# Reshaping a minibinder against the ribonuclease P protein component

An exposed leucine juts from a helix of the target, the ribonuclease P protein component from Alphaproteobacteria. Beside it lies a sheet studded with valines, and lysines and arginines line the rim.

Target sequence: MHILKKRSDFLKAAKGLKYVSRGFVLQSIKHHENVEQNIRIGFTASKKVGNAVKRNRAKRRLRALARDVALKYASNGFDYVFVARKNILNMDYAALEQEVAKATKHLERARNKLK

Starting binder: HISEEKLLEYSKKIAILIKEIADLVDNGGDDESDKQIDKKLDQVADLLDKIPEKNLKKVVNYLTGEGIPIRLVLFVFLLVHDSPFTIKMMKKHQ

Modelled complex:
Amino acid sequence: MHILKKRSDFLKAAKGLKYVSRGFVLQSIKHHENVEQNIRIGFTASKKVGNAVKRNRAKRRLRALARDVALKYASNGFDYVFVARKNILNMDYAALEQEVAKATKHLERARNKLK
Amino acid sequence: HISEEKLLEYSKKIAILIKEIADLVDNGGDDESDKQIDKKLDQVADLLDKIPEKNLKKVVNYLTGEGIPIRLVLFVFLLVHDSPFTIKMMKKHQ
């Protein structure tokens, strides 16, 4: 799993498909660069999640969920960007696992319909 | 409560900032561009904090009328504001 870190990469994904969950928004777009056919995943948080400690906690939870769940369904050659929402800190991990699976599967299904 | 004049003033400032962010995304990709994007996002946050939620629809209509893609508008709003209005609009435009 390659981690996206740049704001510009997150903003480019805004043009892609999206899924809104109670704890996060997940966005996905195809790479413009075709040198590597890997999965790139970025993590950011809304300013309304809270201070830096709370935002870093939210991002750590999403990073674990990406490793444990999203990678099972994600496609090579695509960027995925998780935006943590305020509610994420109040959700248990099992609920978040289900939401991440549903979000990732939804984006994969929606992408296939566009073909 | 915000006057129509102030609402238009803030909308114009937000439009300029988002267009500048878009330019930095298209032409940048280095650390300096990312720092400038963060600064401009903070300025958008400050402006949106001055606008009541009931007025945000007019702001979005102004921004899209300026040619800014709705998906970019809503993503910026998500990053700086994460309001019920923003989420409702994002679900509508999924």
């Amino acid at each position: 799993m390659h981690i996206l870190k740049k704001r510009s990469d997150f903003l480019k994904a805004a043009k892609g498909l999206k899924y809104v969950s109670r704890g996060f928004v997940l966005q996905s777009i195809k790479h413009h660069e075709n040198v590597e056919q890997n999965i790139r995943i970025g993590f950011t948080a809304s300013k309304k999640v809270g201070n830096a400690v709370k935002r870093n906690r939210a991002k750590r939870r999403l990073r674990a969920l990406a490793r444990d769940v999203a990678l099972k369904y994600a496609s090579n050659g695509f960027d995925y960007v998780f935006v943590a929402r305020k509610n994420i800190l109040n959700m248990d991990y099992a609920a978040l696992e289900q939401e991440v699976a549903k979000a990732t599967k939804h984006l994969e299904r929606a992408r296939n319909k566009l073909k | 409560h915000i006057s129509e004049e102030k609402l238009l003033e803030y909308s114009k400032k937000i439009a300029i900032l988002i267009k500048e962010i878009a330019d930095l995304v298209d032409n940048g990709g280095d650390d300096e561009s990312d720092k400038q994007i963060d600064k401009k996002l903070d300025q958008v946050a400050d402006l949106l904090d001055k606008i009541p939620e009931k007025n945000l629809k007019k702001v979005v209509n102004y921004l899209t009328g300026e040619g800014i893609p709705i998906r970019l508008v809503l993503f910026v709003f998500l990053l700086v504001h994460d309001s019920p209005f923003t989420i409702k609009m994002m679900k509508k435009h999924q």

Structures and outcomes alike come from computer predictions, with nothing measured in a lab. Each mutant is made from, and compared with, the working design, meaning the best binder so far.

## Mutant 1

Problem: What does D34E/A45S/R71N, in binder helices 2 and 4, do?

Solution: It is predicted to strengthen binding and becomes the working design. E34 stays against target K6 and adds hydrogen bonds to S8 and the backbone of R7 and S8. N71 hydrogen-bonds to target K18, where arginine had placed a like charge, while position 45 still only grazes target K47. New bonds and reduced repulsion may both help, but neither is tested separately here.

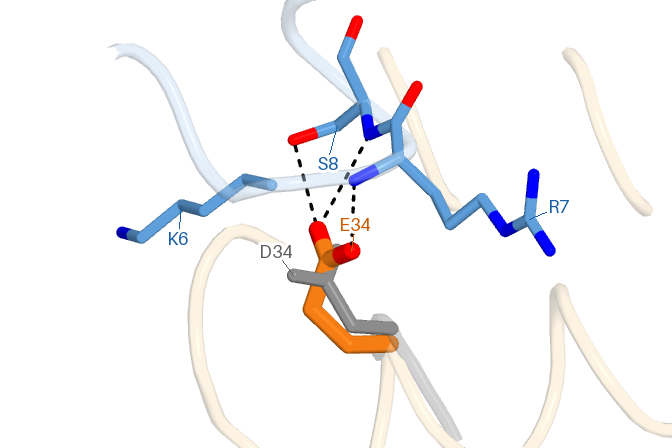
D34E is shown with the old side chain in gray, the new one in orange and target K6, R7 and S8 in blue. Dashes in these pictures mark polar contacts in a single prediction; some don't hold up in repeat predictions, and the text doesn't count them.

## Mutant 2

Problem: How does E34H, in helix 2, fare?

Solution: Predicted binding is weaker, so E34 stays. Histidine only brushes target R7, giving up the packing on K6 and the hydrogen bonds to R7 and S8. An acid probably suits this positively charged start of a helix better.

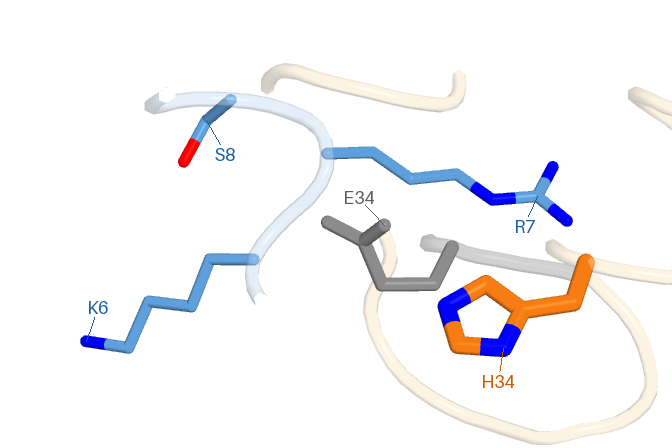
E34H is shown with target K6, R7 and S8.

## Mutant 3

Problem: What about E34W at the same position?

Solution: It is expected to reduce affinity sharply and is discarded. Tryptophan rests against target R7 without glutamate's hydrogen bonds, and binder I37 loses its contact with that arginine. A bulky ring seems a poor substitute for a hydrogen-bond acceptor.

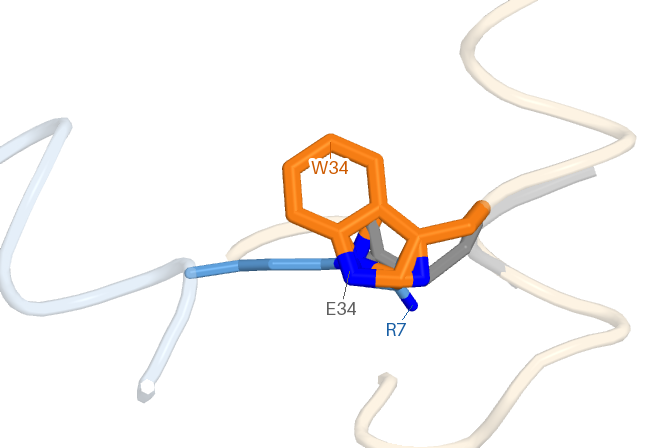
E34W appears beside target R7, with the old binder laid onto the new pose.

## Mutant 4

Problem: What follows from F75L/L78A in helix 4?

Solution: The pair is expected to enhance affinity and is carried forward. L75 keeps phenylalanine's contacts with target L11, A14 and Q27 but not F10 or V83. A78 gives up leucine's packing on target V25 and V83. Meanwhile, binder L72 gains contact with target A14, and binder L79 with target L11, the exposed leucine. Smaller side chains may let the helices settle together.

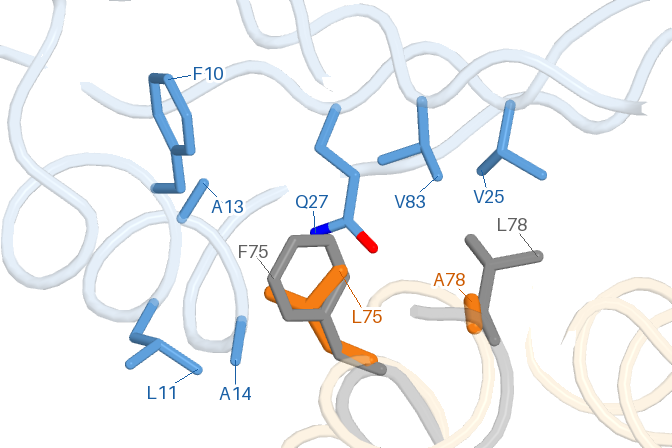
F75L/L78A is shown with target F10, L11, A14, V25, Q27 and V83.

## Mutant 5

Problem: Does Q94Y, at the binder's tail, change anything?

Solution: Predicted binding is much weaker, and Q94 remains. Tyrosine still lies against target K18 but hydrogen-bonds to the backbone of A14 instead of V20. Binder L72 also loses target A14, suggesting that the ring disturbs nearby packing.

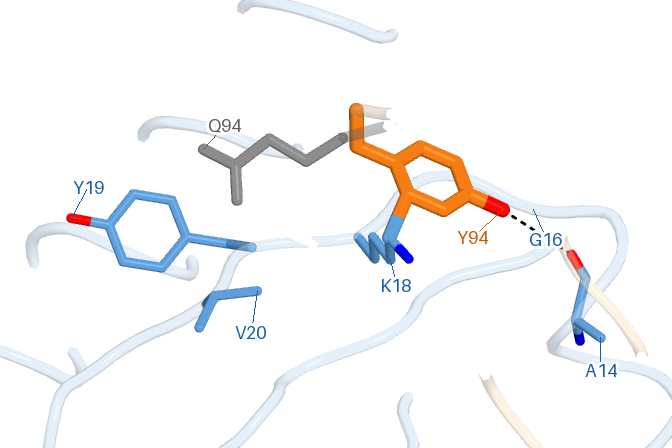
Q94Y is shown with target A14, K18 and V20.

## Mutant 6

Problem: What comes of L75I/H81W, in helix 4 and the following loop?

Solution: It is predicted to be very harmful and is dropped. Isoleucine keeps target A14 and Q27 but loses L11, while tryptophan meets target K48 as histidine did. Branching near the backbone may fit position 75 poorly, although W81 could share the blame.

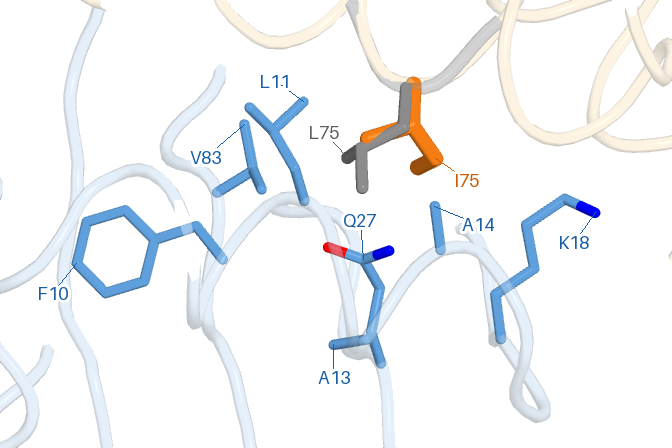
L75I is shown with target L11, A14, Q27 and their neighbors.

## Mutant 7

Problem: How does D38P/L75D, in helices 2 and 4, compare?

Solution: It is predicted to weaken binding greatly and is not kept. No reliable pose emerges, so the new contacts are unknown. Proline removes the acid that paired with target R7 and may distort its own helix, while aspartate puts a charge where leucine met target L11 and A14.

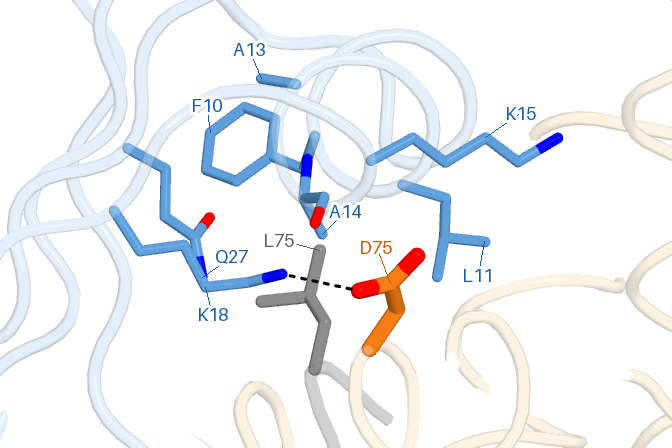
L75D is shown with target L11, A14, Q27 and nearby residues.

## Mutant 8

Problem: What is the effect of E34V/M90I, in helices 2 and 5?

Solution: The pair is expected to reduce affinity severely and is set aside. The binder's placement is uncertain. Valine cannot make glutamate's side-chain hydrogen bonds, and isoleucine may not reproduce methionine's fit against target K18 and V25.

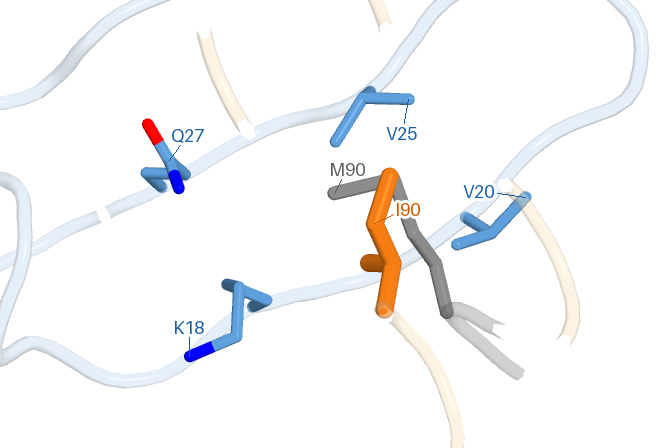
M90I is shown with target K18, V20, V25 and Q27.

## Mutant 9

Problem: Where does N71Q/K91E/H93K, in helices 4 and 5, lead?

Solution: Predicted binding is far weaker, leaving the working design unchanged. Positions 71 and 93 both lose their hydrogen bonds to target K18, though E91 still touches target V20. Binder Q94 also lets go of target K18 and V20. Loosening this polar network plausibly explains the decline.

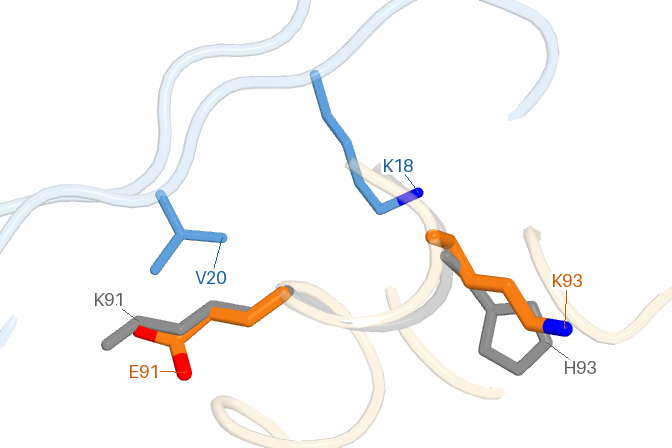
K91E/H93K is shown with target K18 and V20.

## Mutant 10

Problem: What happens when E34D restores the starting residue?

Solution: The replacement is predicted to weaken binding, so glutamate stays. Here aspartate makes the same hydrogen bonds to target R7 and S8, keeps K6 and adds packing on R7. The contacts do not explain the preference for the longer acid.

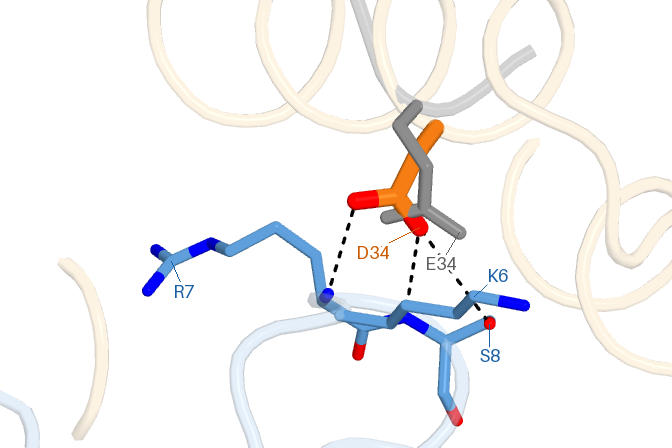
E34D is shown with target K6, R7 and S8.

## Mutant 11

Problem: How does the design respond to L72Q/L75R in helix 4?

Solution: The pair is predicted to be very harmful, and both leucines remain. Q72 loses target A14, while R75 leaves target L11 and Q27 to lie against A14 and K15. Binder N71 and H93 also lose their bonds to target K18. Polar side chains probably suit this greasy patch poorly, especially a positive one among lysines.

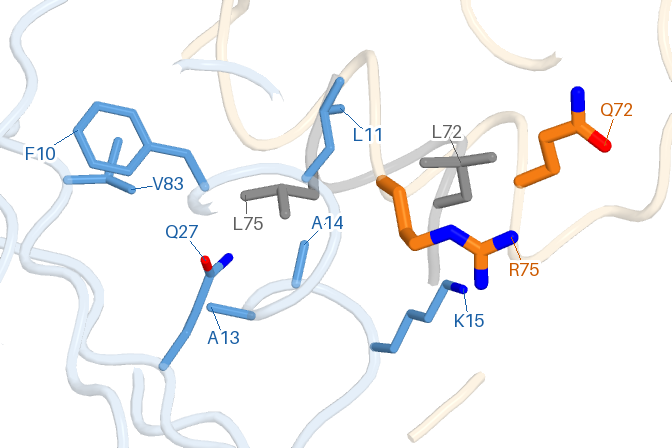
L72Q/L75R is shown with target L11, A14, K15 and Q27.

## Mutant 12

Problem: What does D82M, in the loop after helix 4, bring?

Solution: Predicted binding is stronger, and M82 joins the working design. Aspartate had a salt bridge to target R85 and a hydrogen bond to the K86 backbone. Methionine instead nestles against target V25 and V83, and its backbone hydrogen-bonds to S46. Covering these valines, which binder L78 once touched, appears to outweigh the lost charge pair.

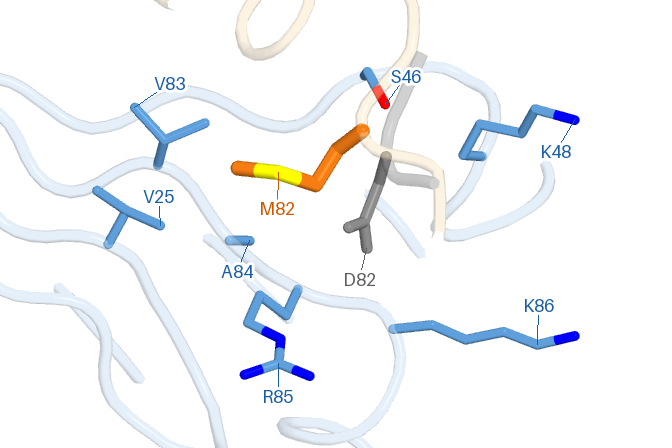
D82M is shown with target V25, S46, V83, R85 and K86.

## Mutant 13

Problem: How does M90W, in helix 5, turn out?

Solution: It is expected to reduce affinity, so M90 stays. Tryptophan keeps target K18 and V25 and adds V20 and Q27, but binder I87 loses its own contact with V20. The ring may crowd a useful neighbor.

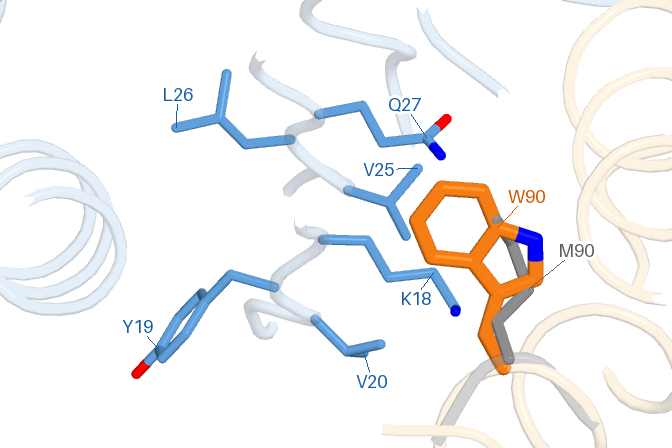
M90W is shown with target K18, V20, V25 and Q27.

## Mutant 14

Problem: What results from I21F/L75Q/M90E, in helices 1, 4 and 5?

Solution: Predicted binding is much weaker, and the mutant is dropped. Its pose is too uncertain to interpret. I21 had only skimmed target L11, whereas binder L75 and M90 lay against the target's helix and sheet. Making both polar is a likely cause, though the added bulk of F21 may contribute.

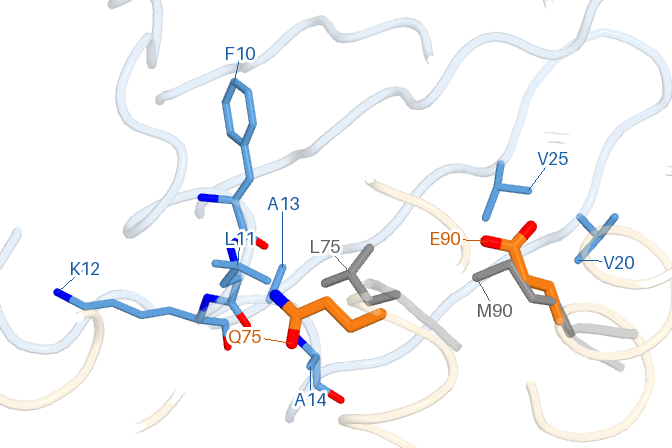
L75Q/M90E is laid onto the earlier design's pose beside target L11, A14, V20 and V25.

## Mutant 15

Problem: What about D46W/K91L, in helices 2 and 5?

Solution: It is predicted to be harmful and is not adopted. Tryptophan forfeits the salt bridge to target K47 and finds no lasting partner. Leucine keeps target V20 and removes a like charge near R85, but any benefit there seems too small to compensate.

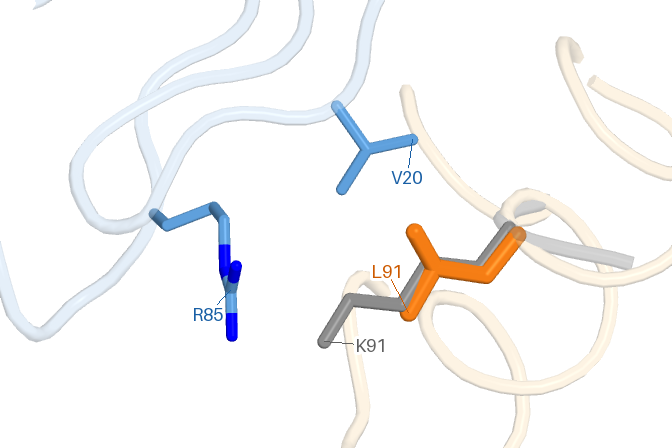
K91L is shown with target V20 and R85.

## Mutant 16

Problem: How does G29E/L79F, in a loop and helix 4, perform?

Solution: The pair is predicted to weaken binding, and the working design stands. E29 loses glycine's light touch on target K6. F79 keeps target L11 and also reaches F10, T44 and V83. These contacts offer no clear explanation, and either replacement could be responsible.

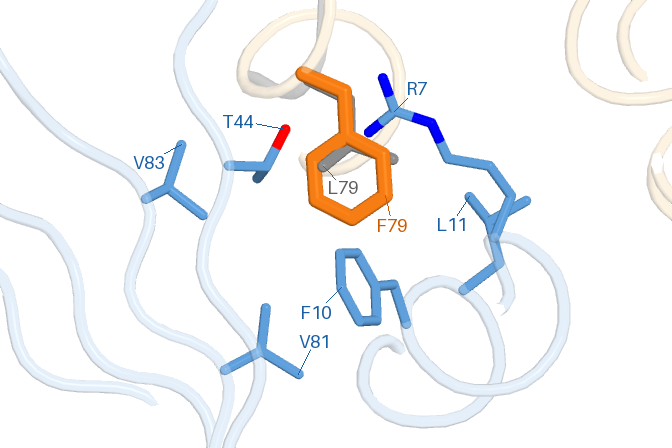
L79F is shown with target F10, L11, T44 and V83.

## Mutant 17

Problem: What does L79P/Q94E, in helix 4 and the tail, do?

Solution: It is expected to reduce affinity greatly and is discarded. The complex has no dependable arrangement. Proline probably disrupts the helix where leucine met target L11, and glutamate lacks the amide that glutamine may use to bond to the target's V20 backbone.

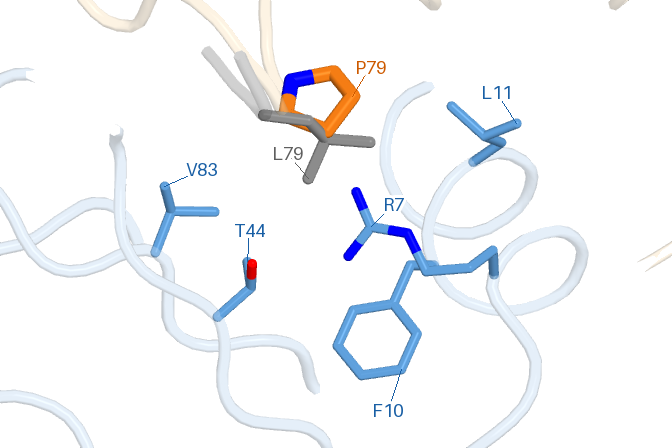
L79P is shown with target F10, L11, T44 and V83.

## The resulting design

The best design is mutant 12, carrying D34E/A45S/R71N/F75L/L78A/D82M. Its interface is modelled with confidence, and its predicted binding is far stronger than the starting binder's.

Final sequence: HISEEKLLEYSKKIAILIKEIADLVDNGGDDESEKQIDKKLDQVSDLLDKIPEKNLKKVVNYLTGEGIPINLVLLVFALVHMSPFTIKMMKKHQ

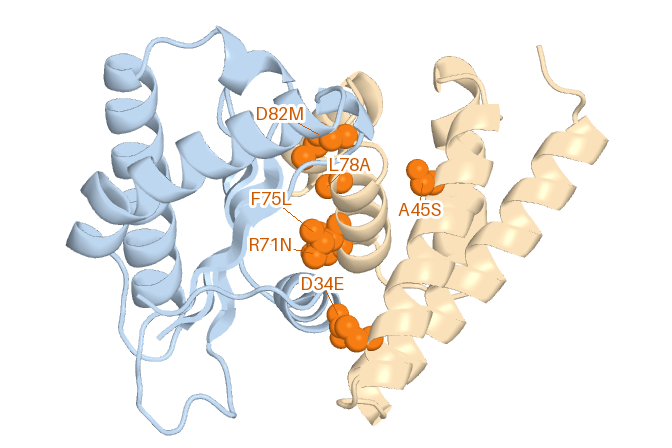
The whole final complex shows the target in pale blue and the binder in pale orange, with side chains that differ from the start as orange spheres.

## What does this target want from a binder?

At the center, the predictions favor medium-sized hydrophobic side chains. Binder leucines 72, 75 and 79 cover the patch around target L11 and A14, with a small alanine alongside at 78. Binder methionines 82 and 90 cover the sheet around target V25 and V83.

At the rim, they favor acids and neutral hydrogen-bonding groups. Binder E34 meets the helix start at target R7 and S8, binder D38 pairs with R7, and binder D46 and D49 pair with target K47. The amides of binder N71 and Q94 engage target K18 and the V20 backbone, respectively.

The predictions disfavor aromatic rings at binder positions 34, 90 and 94, and even the shorter acid at 34. Combined replacements also argue, less directly, against polar residues at 75, prolines in the contacting helices and removing the acid at 46. Touching more of the target does not by itself improve predicted binding.